# Editing an antibody Fv against a phage tail assembly protein

The target was a phage tail assembly protein from Enterobacteriaceae.

Target sequence: MNKENVVTLDKPVVRGEQIIDQVTLMKPTAGTLRGVSLAAVANAEVDALIKVLPRMTAPMLTEQELAALELPDLVALAGKVVGFLSPSSAQ

Starting Fv, numbered sequentially along each chain: VH: EVQLLESGGGLVQPGGSLRLSCAASGISLSDDGRMYWVRQAPGKGLEWIGSIRTGSVSTTYYADSAKGRFTISRDNSKNTLYLQMNSLRAEDTAVYYCARGRPGSQLSFGLWGQGTLVTVSS VL: DIQMTQSPSSLSASVGDRVTITCQASESVKYNLLAWYQQKPGKAPKLLIYRASRLQSGVPSRFSGSGSGTDFTLTISSLQPEDFATYYCQQTDIDNGLGSTFGGGTKVEIK

The predicted pose of the binder on its target:
Amino acid sequence: MNKENVVTLDKPVVRGEQIIDQVTLMKPTAGTLRGVSLAAVANAEVDALIKVLPRMTAPMLTEQELAALELPDLVALAGKVVGFLSPSSAQ
Amino acid sequence: EVQLLESGGGLVQPGGSLRLSCAASGISLSDDGRMYWVRQAPGKGLEWIGSIRTGSVSTTYYADSAKGRFTISRDNSKNTLYLQMNSLRAEDTAVYYCARGRPGSQLSFGLWGQGTLVTVSS
Amino acid sequence: DIQMTQSPSSLSASVGDRVTITCQASESVKYNLLAWYQQKPGKAPKLLIYRASRLQSGVPSRFSGSGSGTDFTLTISSLQPEDFATYYCQQTDIDNGLGSTFGGGTKVEIK
């Protein structure tokens, strides 16, 4: 459950004196995707991911923090997002 | 009842190879987190060897003493972490531990195995 | 690599004593990514303190950590018989390949 929805960051997000090295992704609803193309999210388009992930990460990652991620970390987050949208969980 | 159990240690000649195993129980190595290898030469302190991020995207990091000679890998179907050690030297003689990062603070080593002894000697 | 120097390398103390162990880093340890471990002979290390000052679950409150930058301290407020062990500090550098280094250890012995 929660463990399946956790992503560990290779480059932790730095927020003042604290760091965030693991984030939990909350299962999205249609409301989570409101104002964002479902096809763009399903295709893992970076702009769509940056808009959606703040609505479904705990602790919340900002768009600015997401835009600064190294690519392996973004790919890990993207895989979780796309997995929620696919009934088969196939990637 | 969460445990890590290392195995595969033993006596090996310089220049030889050895593969260590770290079997996990009570946790899944497919869960996102970090696993570590740390060694301790007899009568000496702890030395970090390397790490692997678990989950869908694996990344590995190595100490300078291990780069080019050691490889960290895992097999999720066996819930087991591996350390492949090549070109072994006498200075690699140590007890080898595997460890798991602390939930929410993965850069601190929250769970440790018992260790397995590797002796590199003629 | 950031080098960690522990002081003292060993000490003798009696039950009930206040014990202080220090670690000095060769460079500033960013974000207080410093941990303390206890190791008894023949056993694996056990995490005591993470992020310089946070107590690990199940660890007695007589253990505390403090410090920042290059200077860090582990304190045992009232030493107990089960606390005779070797203690190690550990830092992780998130800006250099997540490299981790340990101090040389401090052995706490019965006086």
């Amino acid at each position: 459950m929660n463990k399946e929805n956790v992503v560990t960051l290779d480059k932790p997000v730095v927020r003042g004196e604290q760091i965030i090295d693991q984030v939990t992704l909350m299962k999205p609803t249609a409301g989570t995707l409101r104002g964002v193309s479902l096809a763009a999210v399903a295709n893992a388009e970076v702009d769509a991911l940056i808009k959606v992930l703040p609505r479904m990460t705990a602790p919340m990652l900002t768009e600015q923090e997401l835009a600064a991620l190294e690519l392996p970390d973004l790919v890990a987050l993207a895989g979780k997002v796309v997995g929620f949208l696919s009934p088969s969980s196939a990637q | 009842e969460v445990q890590l159990l290392e195995s595969g240690g033993g006596l090996v000649q310089p220049g030889g190879s050895l593969r260590l195993s770290c079997a996990a129980s009570g946790i899944s190595l497919s869960d996102d987190g970090r696993m570590y290898w740390v060694r301790q030469a007899p009568g000496k302190g702890l030395e970090w060897i390397g790490s692997i991020r678990t989950g869908s995207v694996s990344t590995t990091y190595y100490a300078d003493s291990a780069k080019g000679r050691f490889t960290i890998s895992r097999d999720n179907s066996k819930n087991t972490l591996y350390l492949q050690m090549n070109s072994l030297r006498a200075e690699d003689t140590a007890v080898y531990y595997c460890a798991r990062g602390r939930p929410g603070s993965q850069l601190s080593f929250g769970l440790w195995g018992q260790g397995t002894l590797v002796t590199v000697s003629s | 690599d950031i080098q960690m120097t522990q002081s003292p390398s060993s000490l003798s103390a009696s039950v009930g004593d206040r014990v202080t162990i220090t670690c000095q880093a060769s460079e500033s340890v960013k974000y207080n990514l410093l941990a303390w471990y206890q190791q008894k002979p023949g056993k694996a290390p056990k995490l005591l303190i993470y992020r310089a000052s946070r107590l690990q679950s199940g660890v007695p409150s007589r253990f505390s950590g403090s410090g920042s930058g290059t200077d860090f301290t582990l304190t045992i407020s009232s030493l107990q018989p089960e606390d005779f062990a070797t203690y190690y500090c550990q830092q992780t550098d998130i800006d250099n390949g997540l490299g981790s280094t340990f101090g040389g250890g401090t052995k706490v012995e019965i006086k």

All structures and effects on binding described here were computed rather than measured.

## 1. VH D32Y and R53H

VH D32 in CDR-H1 lay along target strand residues V6–T8, while VH R53 in CDR-H2 formed salt bridges with target D10 and D73. Versus the starting design, the initial reference, this candidate was predicted to bind far worse. No reliable pose emerged, but a short, mostly neutral histidine would plausibly fail to bridge those carboxylates.

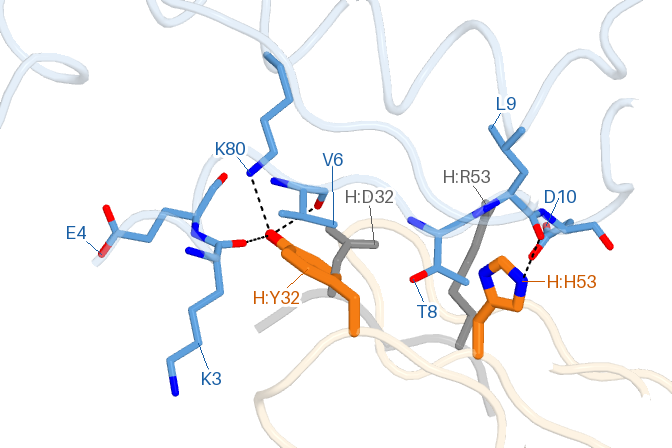
VH D32Y and R53H near target V6, T8 and D10, with old side chains gray, new ones orange and target residues blue. Each close-up shows one of several predicted models, with close polar atoms joined by dashes; some don't hold up in repeat predictions, and the text doesn't count them.

## 2. VH G33W, R34M, T59V and S105T

The VH G33 backbone hydrogen-bonded to target T8, VH R34 and T59 held target D10, and VH S105 grazed target D21. With these edits, predicted affinity decreased sharply. The placement was uncertain, though methionine and valine offer a carboxylate neither charge nor a side-chain hydrogen bond, which may explain the loss.

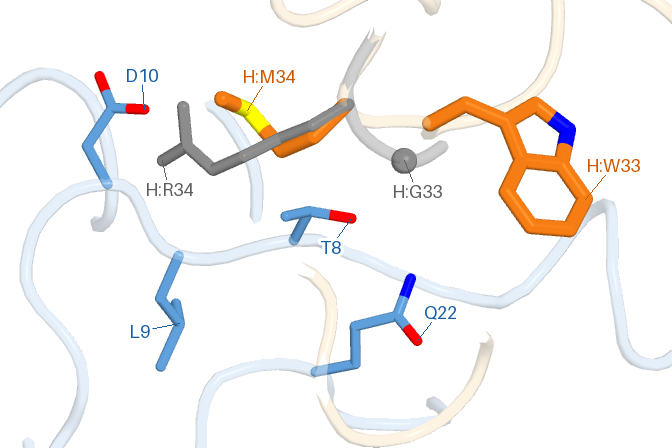
VH R34M and G33W, laid onto the earlier pose, near target T8, L9 and D10.

## 3. VH G33Y with VL T92Y

VH G33 met target T8 through its backbone; VL T92 in CDR-L3 had no lasting contact. For predicted binding, the pair was beneficial, and this candidate became the reference.

VH Y33 only brushed target K3 and T8, and VL Y92 stayed clear. However, VH D32 gained a backbone hydrogen bond to target T8, and VH V57 settled against target P72 and V75, suggesting an indirect benefit from reseating the loops.

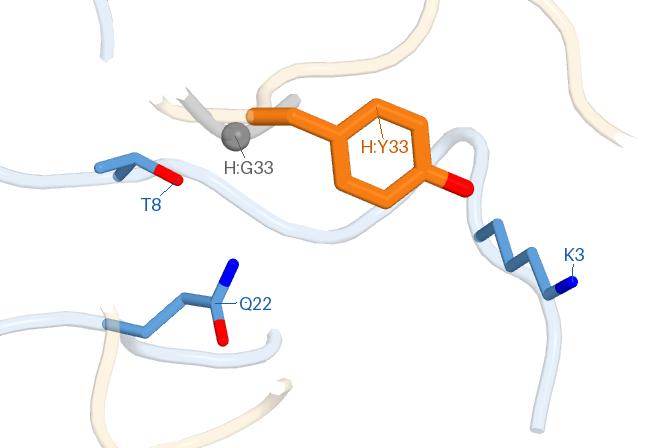
VH G33Y beside target K3, T8 and Q22.

## 4. VH P103G and Q106D

In CDR-H3, VH P103 skimmed target Q22, and VH Q106 rested against target T8, D21 and Q22. These edits pushed modelled binding steeply downward.

VH D106 kept a backbone hydrogen bond to target D21 but lost the packing and brought like charges together, while VH G103 made no stable contact. Repulsion, perhaps with a looser loop, apparently outweighed a new salt bridge between VL D95 and target K11.

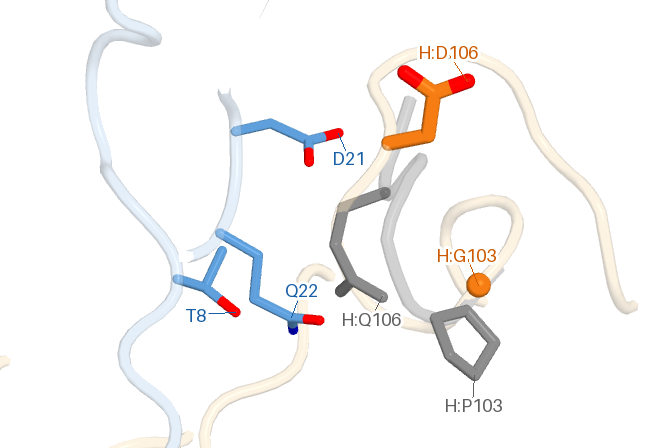
VH Q106D and P103G near target T8, D21 and Q22.

## 5. VH T59K, P103T, G104S and S105R

VH T59 hydrogen-bonded to target D10, and the VH G104 backbone to target Q22, with VH P103 and S105 in light contact alongside. For this candidate, predicted binding deteriorated severely. The complex could not be modelled convincingly; replacing both proline and glycine may have reshaped CDR-H3.

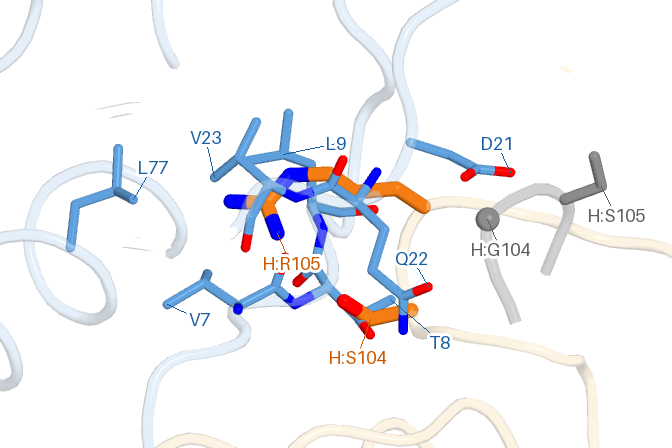
VH S105R and G104S, laid onto the earlier pose, near target T8, D21 and Q22.

## 6. VH D31G and R53Y with VL I94L and L98T

VH D31 leaned on target K3, and VH R53 engaged target T8, D10 and D73. VL I94 covered target P12, and VL L98 grazed target D10. Owing to these edits, the computed interaction was badly undermined. No trustworthy pose remained, and the lost arginine charge was again a reasonable suspect.

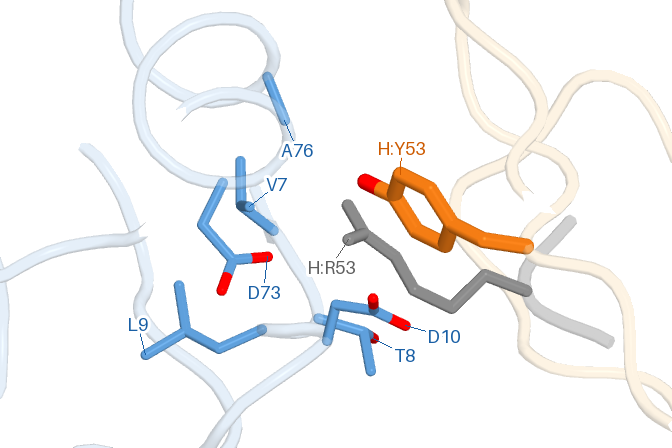
VH R53Y near target T8, D10 and D73.

## 7. VH D32W with VL I94T

VH D32 contacted target V7, T8 and Q22, and VL I94 sat against target P12. Versus the reference, this candidate was expected to bind far worse. Its geometry was unresolved: tryptophan may have fitted poorly beside the strand, or threonine may have weakened the nonpolar contact with proline.

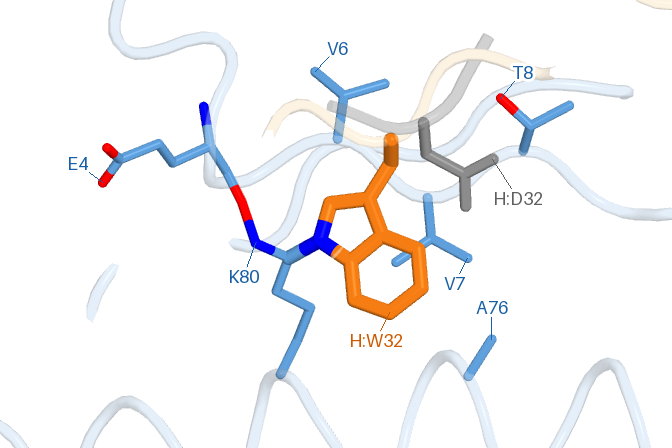
VH D32W near target V7, T8, A76 and K80.

## 8. VH R53H and L107E

VH R53 linked the target's T8 backbone and D73, while VH L107 lightly touched target P12, I19 and D21. With these edits, computed affinity fell steeply, leaving no dependable pose. Removing a positive charge and adding a negative one probably suited this acidic surface poorly.

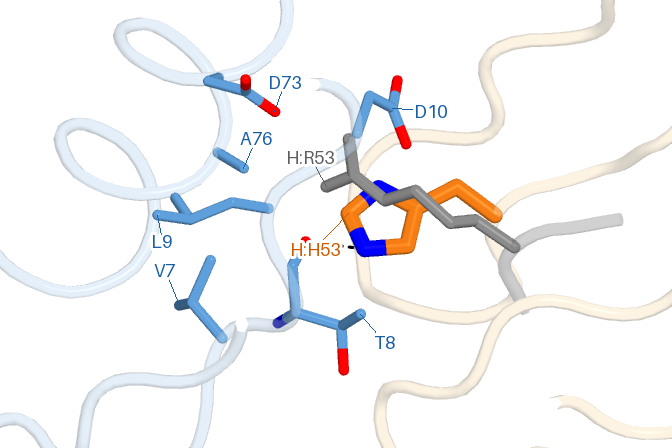
VH R53H beside target T8, D10 and D73.

## 9. VH Y33G and S56A with VL Y92T and G99R

This candidate reverted both tyrosines of candidate 3 and added two edits. VH Y33 had brushed target K3 and T8, and VH S56 target A76; neither VL residue held a contact. For predicted binding, the set was detrimental.

VH G33 recovered its bond to target T8, but VH D32 lost its backbone bond there and VH V57 left target P72. That partial reversal supported an indirect role for one or both tyrosines.

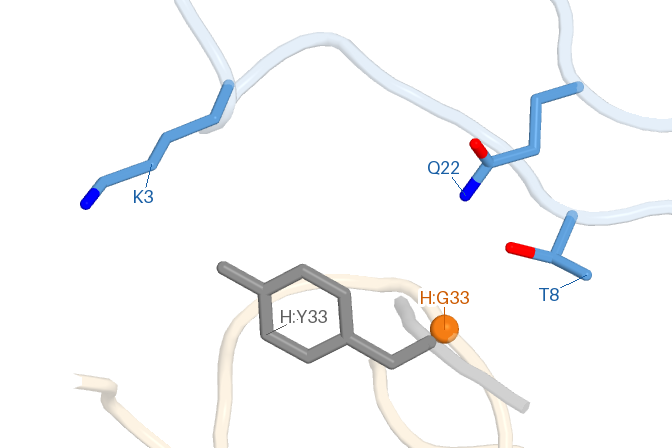
VH Y33G beside target K3, T8 and Q22.

## 10. VH D32Y and S108F

VH D32 lay against target V7 and T8 and hydrogen-bonded to target T8 and Q22; VH S108 had no steady partner. The edits pushed predicted binding upward, and this candidate became the reference.

VH Y32 kept the strand packing and also reached target helix residues A76 and K80, whereas VH F108 made no lasting contact. The ring spanning strand and helix was the likelier contributor, and its success here pointed to VH R53H as the trouble in candidate 1.

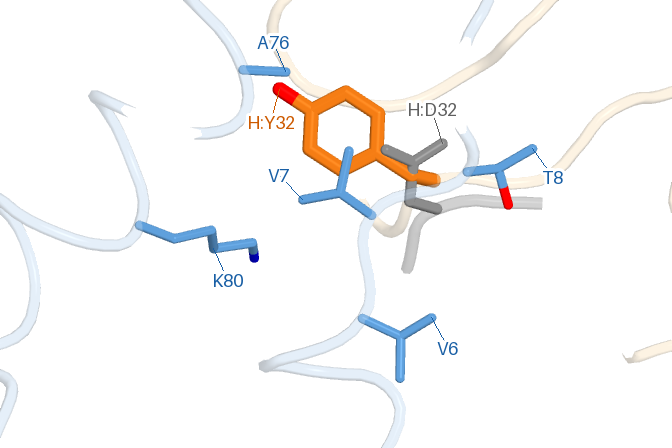
VH D32Y among target V7, T8, A76 and K80.

## 11. VH S30E with VL R54I

Neither VH S30 in CDR-H1 nor VL R54 in CDR-L2 consistently touched the target. For this candidate, modelled binding persisted essentially unchanged, and the reference stood. Neither replacement found a partner, which probably explained the indifference.

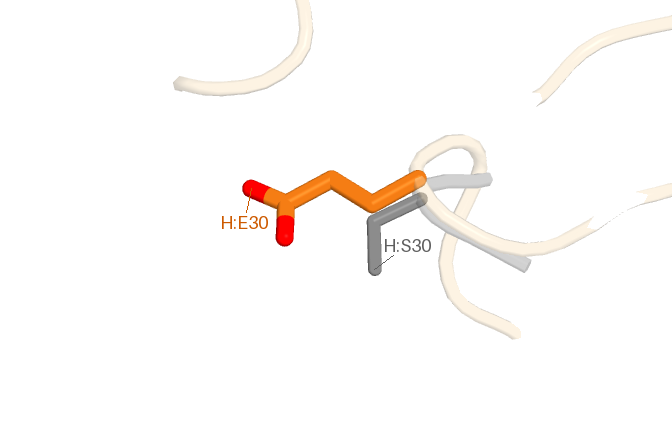
VH S30E, with no target residue close enough to draw.

## 12. VH D31E, R53Y and G104R with VL L33F

VH R53 held target T8, D10, P72 and D73, and the VH G104 backbone bonded to target Q22. VH D31 skimmed target K3 and E4, as VL L33 did target I19. With these edits, the predicted interaction was severely undermined. No credible pose emerged; losing the arginine's network or crowding CDR-H3 could each have contributed.

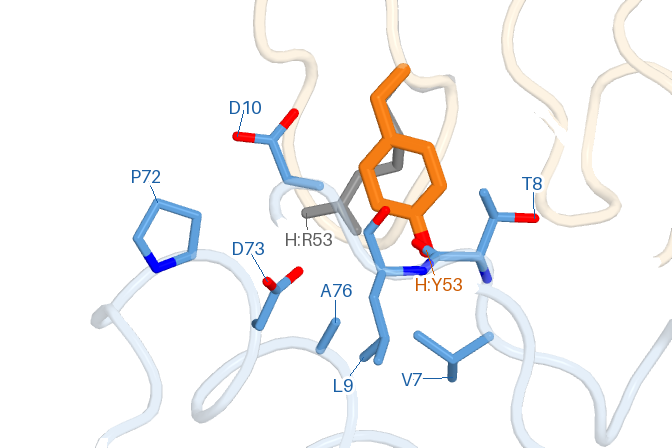
VH R53Y, laid onto the earlier pose, near target D10, P72 and D73.

## 13. VH L29F with VL S53N

VH L29 in CDR-H1 and VL S53 in CDR-L2 lacked stable target contacts. Versus the reference, this candidate was predicted to bind about equally well, and it was not kept.

Neither new residue engaged, but VH S30 and D31 gained hydrogen bonds to target K80 and N5, respectively, while VH R34 lost those to the target's L9 and D10 backbone. These shifts may have cancelled.

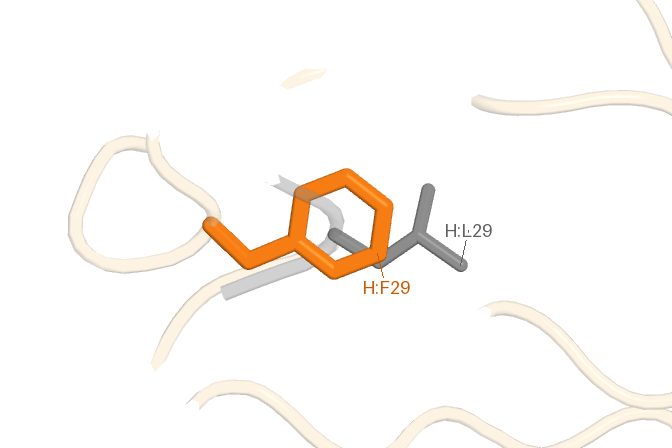
VH L29F, with no target residue near enough to show.

## 14. VH Y32T and R34H

VH Y32 spanned the target's strand and helix, and VH R34 formed a salt bridge with target D10. With these edits, expected affinity decreased greatly. The pose was uncertain, but threonine probably lacked the ring's reach, and histidine the arginine's charge.

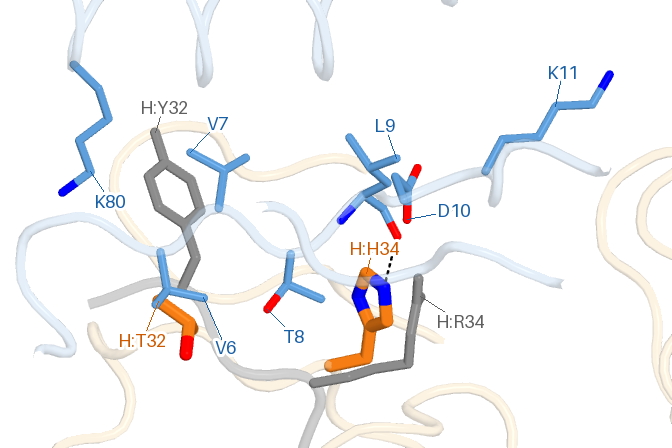
VH R34H and Y32T near target V7, T8, D10 and K80.

## 15. VH L29F and S30E with VL D95K and G99R

None of the original residues, in CDR-H1 and CDR-L3, steadily contacted the target. For predicted binding, the combination was beneficial, and it became the reference.

Only VH E30 engaged directly, forming a salt bridge with target K3 and a backbone hydrogen bond to target K80. VH D31 gained bonds to the target's E4 and N5 backbone, although VH R34 lost its bonds to the target backbone. Since the same glutamate found no partner in candidate 11, VH F29 may have positioned the loop for it, though the VL edits could also have mattered.

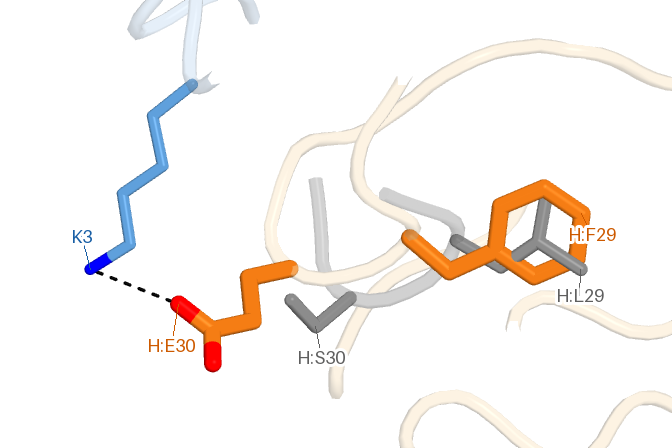
VH S30E and L29F near target K3, with the old binder laid onto the new pose.

## 16. VH D31F, V57Y, T59Y and S105H

VH D31 bonded to the target's E4–V6 backbone and paired with target K80. VH V57 rested on target P72 and V75, VH T59 bonded to target D10, and VH S105 grazed target D21. For this candidate, computed binding deteriorated.

VH F31 merely leaned on target E4, VH Y57 and Y59 gathered around target P72, and VH H105 stayed peripheral. VH E30 lost its salt bridge and VH Y32 its backbone pairing, so aromatic packing seemed a poor trade for polar bonds.

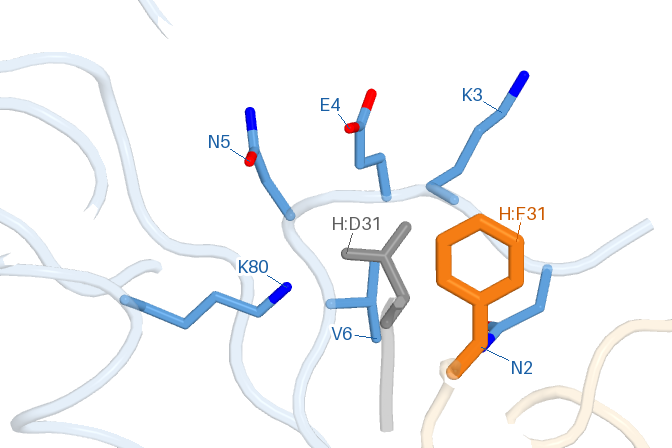
VH D31F near target E4, N5, V6 and K80.

## 17. VH Y32R and Y33F

VH Y32 paired backbone to backbone with target V6 and T8 and lay against target V7, A76 and K80; VH Y33 hydrogen-bonded to target E4. Owing to these edits, the modelled interaction was greatly undermined. No reliable pose was found, but arginine may have been repelled by target K80, and phenylalanine had no hydroxyl to offer target E4.

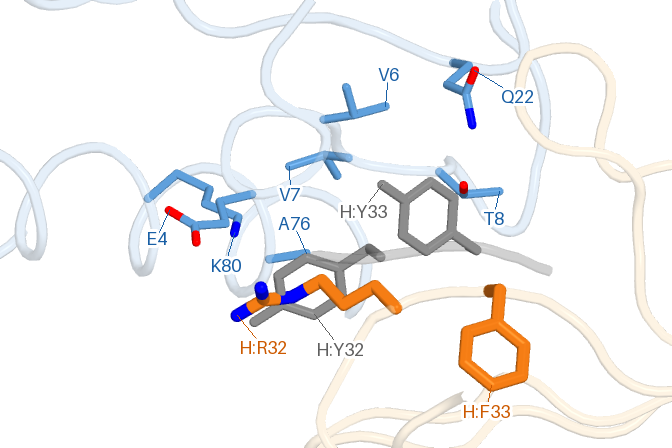
VH Y32R and Y33F near target E4, V6, A76 and K80.

## What the predictions favored

Candidate 15 was best overall, with a confidently modelled interface and far better predicted binding than the start. It carried VH L29F, S30E, D32Y, G33Y and S108F, with VL T92Y, D95K and G99R.

Final sequence: VH: EVQLLESGGGLVQPGGSLRLSCAASGISFEDYYRMYWVRQAPGKGLEWIGSIRTGSVSTTYYADSAKGRFTISRDNSKNTLYLQMNSLRAEDTAVYYCARGRPGSQLFFGLWGQGTLVTVSS VL: DIQMTQSPSSLSASVGDRVTITCQASESVKYNLLAWYQQKPGKAPKLLIYRASRLQSGVPSRFSGSGSGTDFTLTISSLQPEDFATYYCQQYDIKNGLRSTFGGGTKVEIK

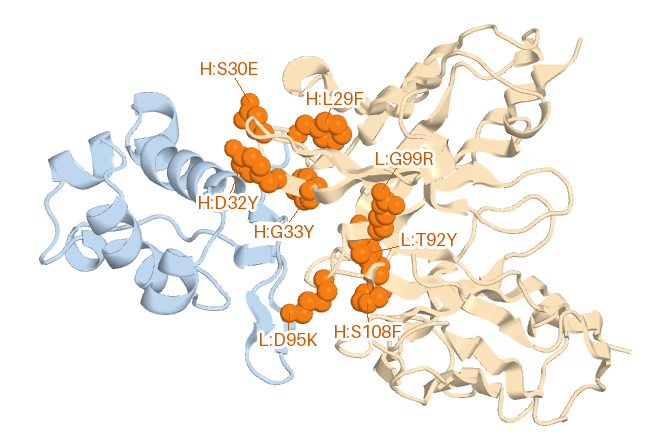
The final complex, with the target pale blue, the binder pale orange and side chains that differ from the start as orange spheres.

The predictions favored a CDR-H1 running along the target's V6–T8 strand. That loop did best with acidic residues at VH 30 and 31 for target K3, K80 and the nearby backbone, a tyrosine at VH 32 reaching the helix, and another at VH 33 meeting target E4.

Target D10 and D73 called for positive charge and hydrogen-bond donors, supplied by VH R34, R53, T59 and Y61. VH G104 and a neutral VH Q106 suited target D21 and Q22. Nonpolar contacts completed the interface: VH V57 on target P72 and V75, VL Y31 on target V14 and I19, and VL I94 on target P12.

The predictions disfavored candidates that replaced VH R34 or R53, placed acids near target D21, put tryptophan, threonine or arginine at VH 32, or traded the polar bonds of VH 31 and 59 for aromatic bulk. Because every candidate combined edits, each single-position preference remained an inference.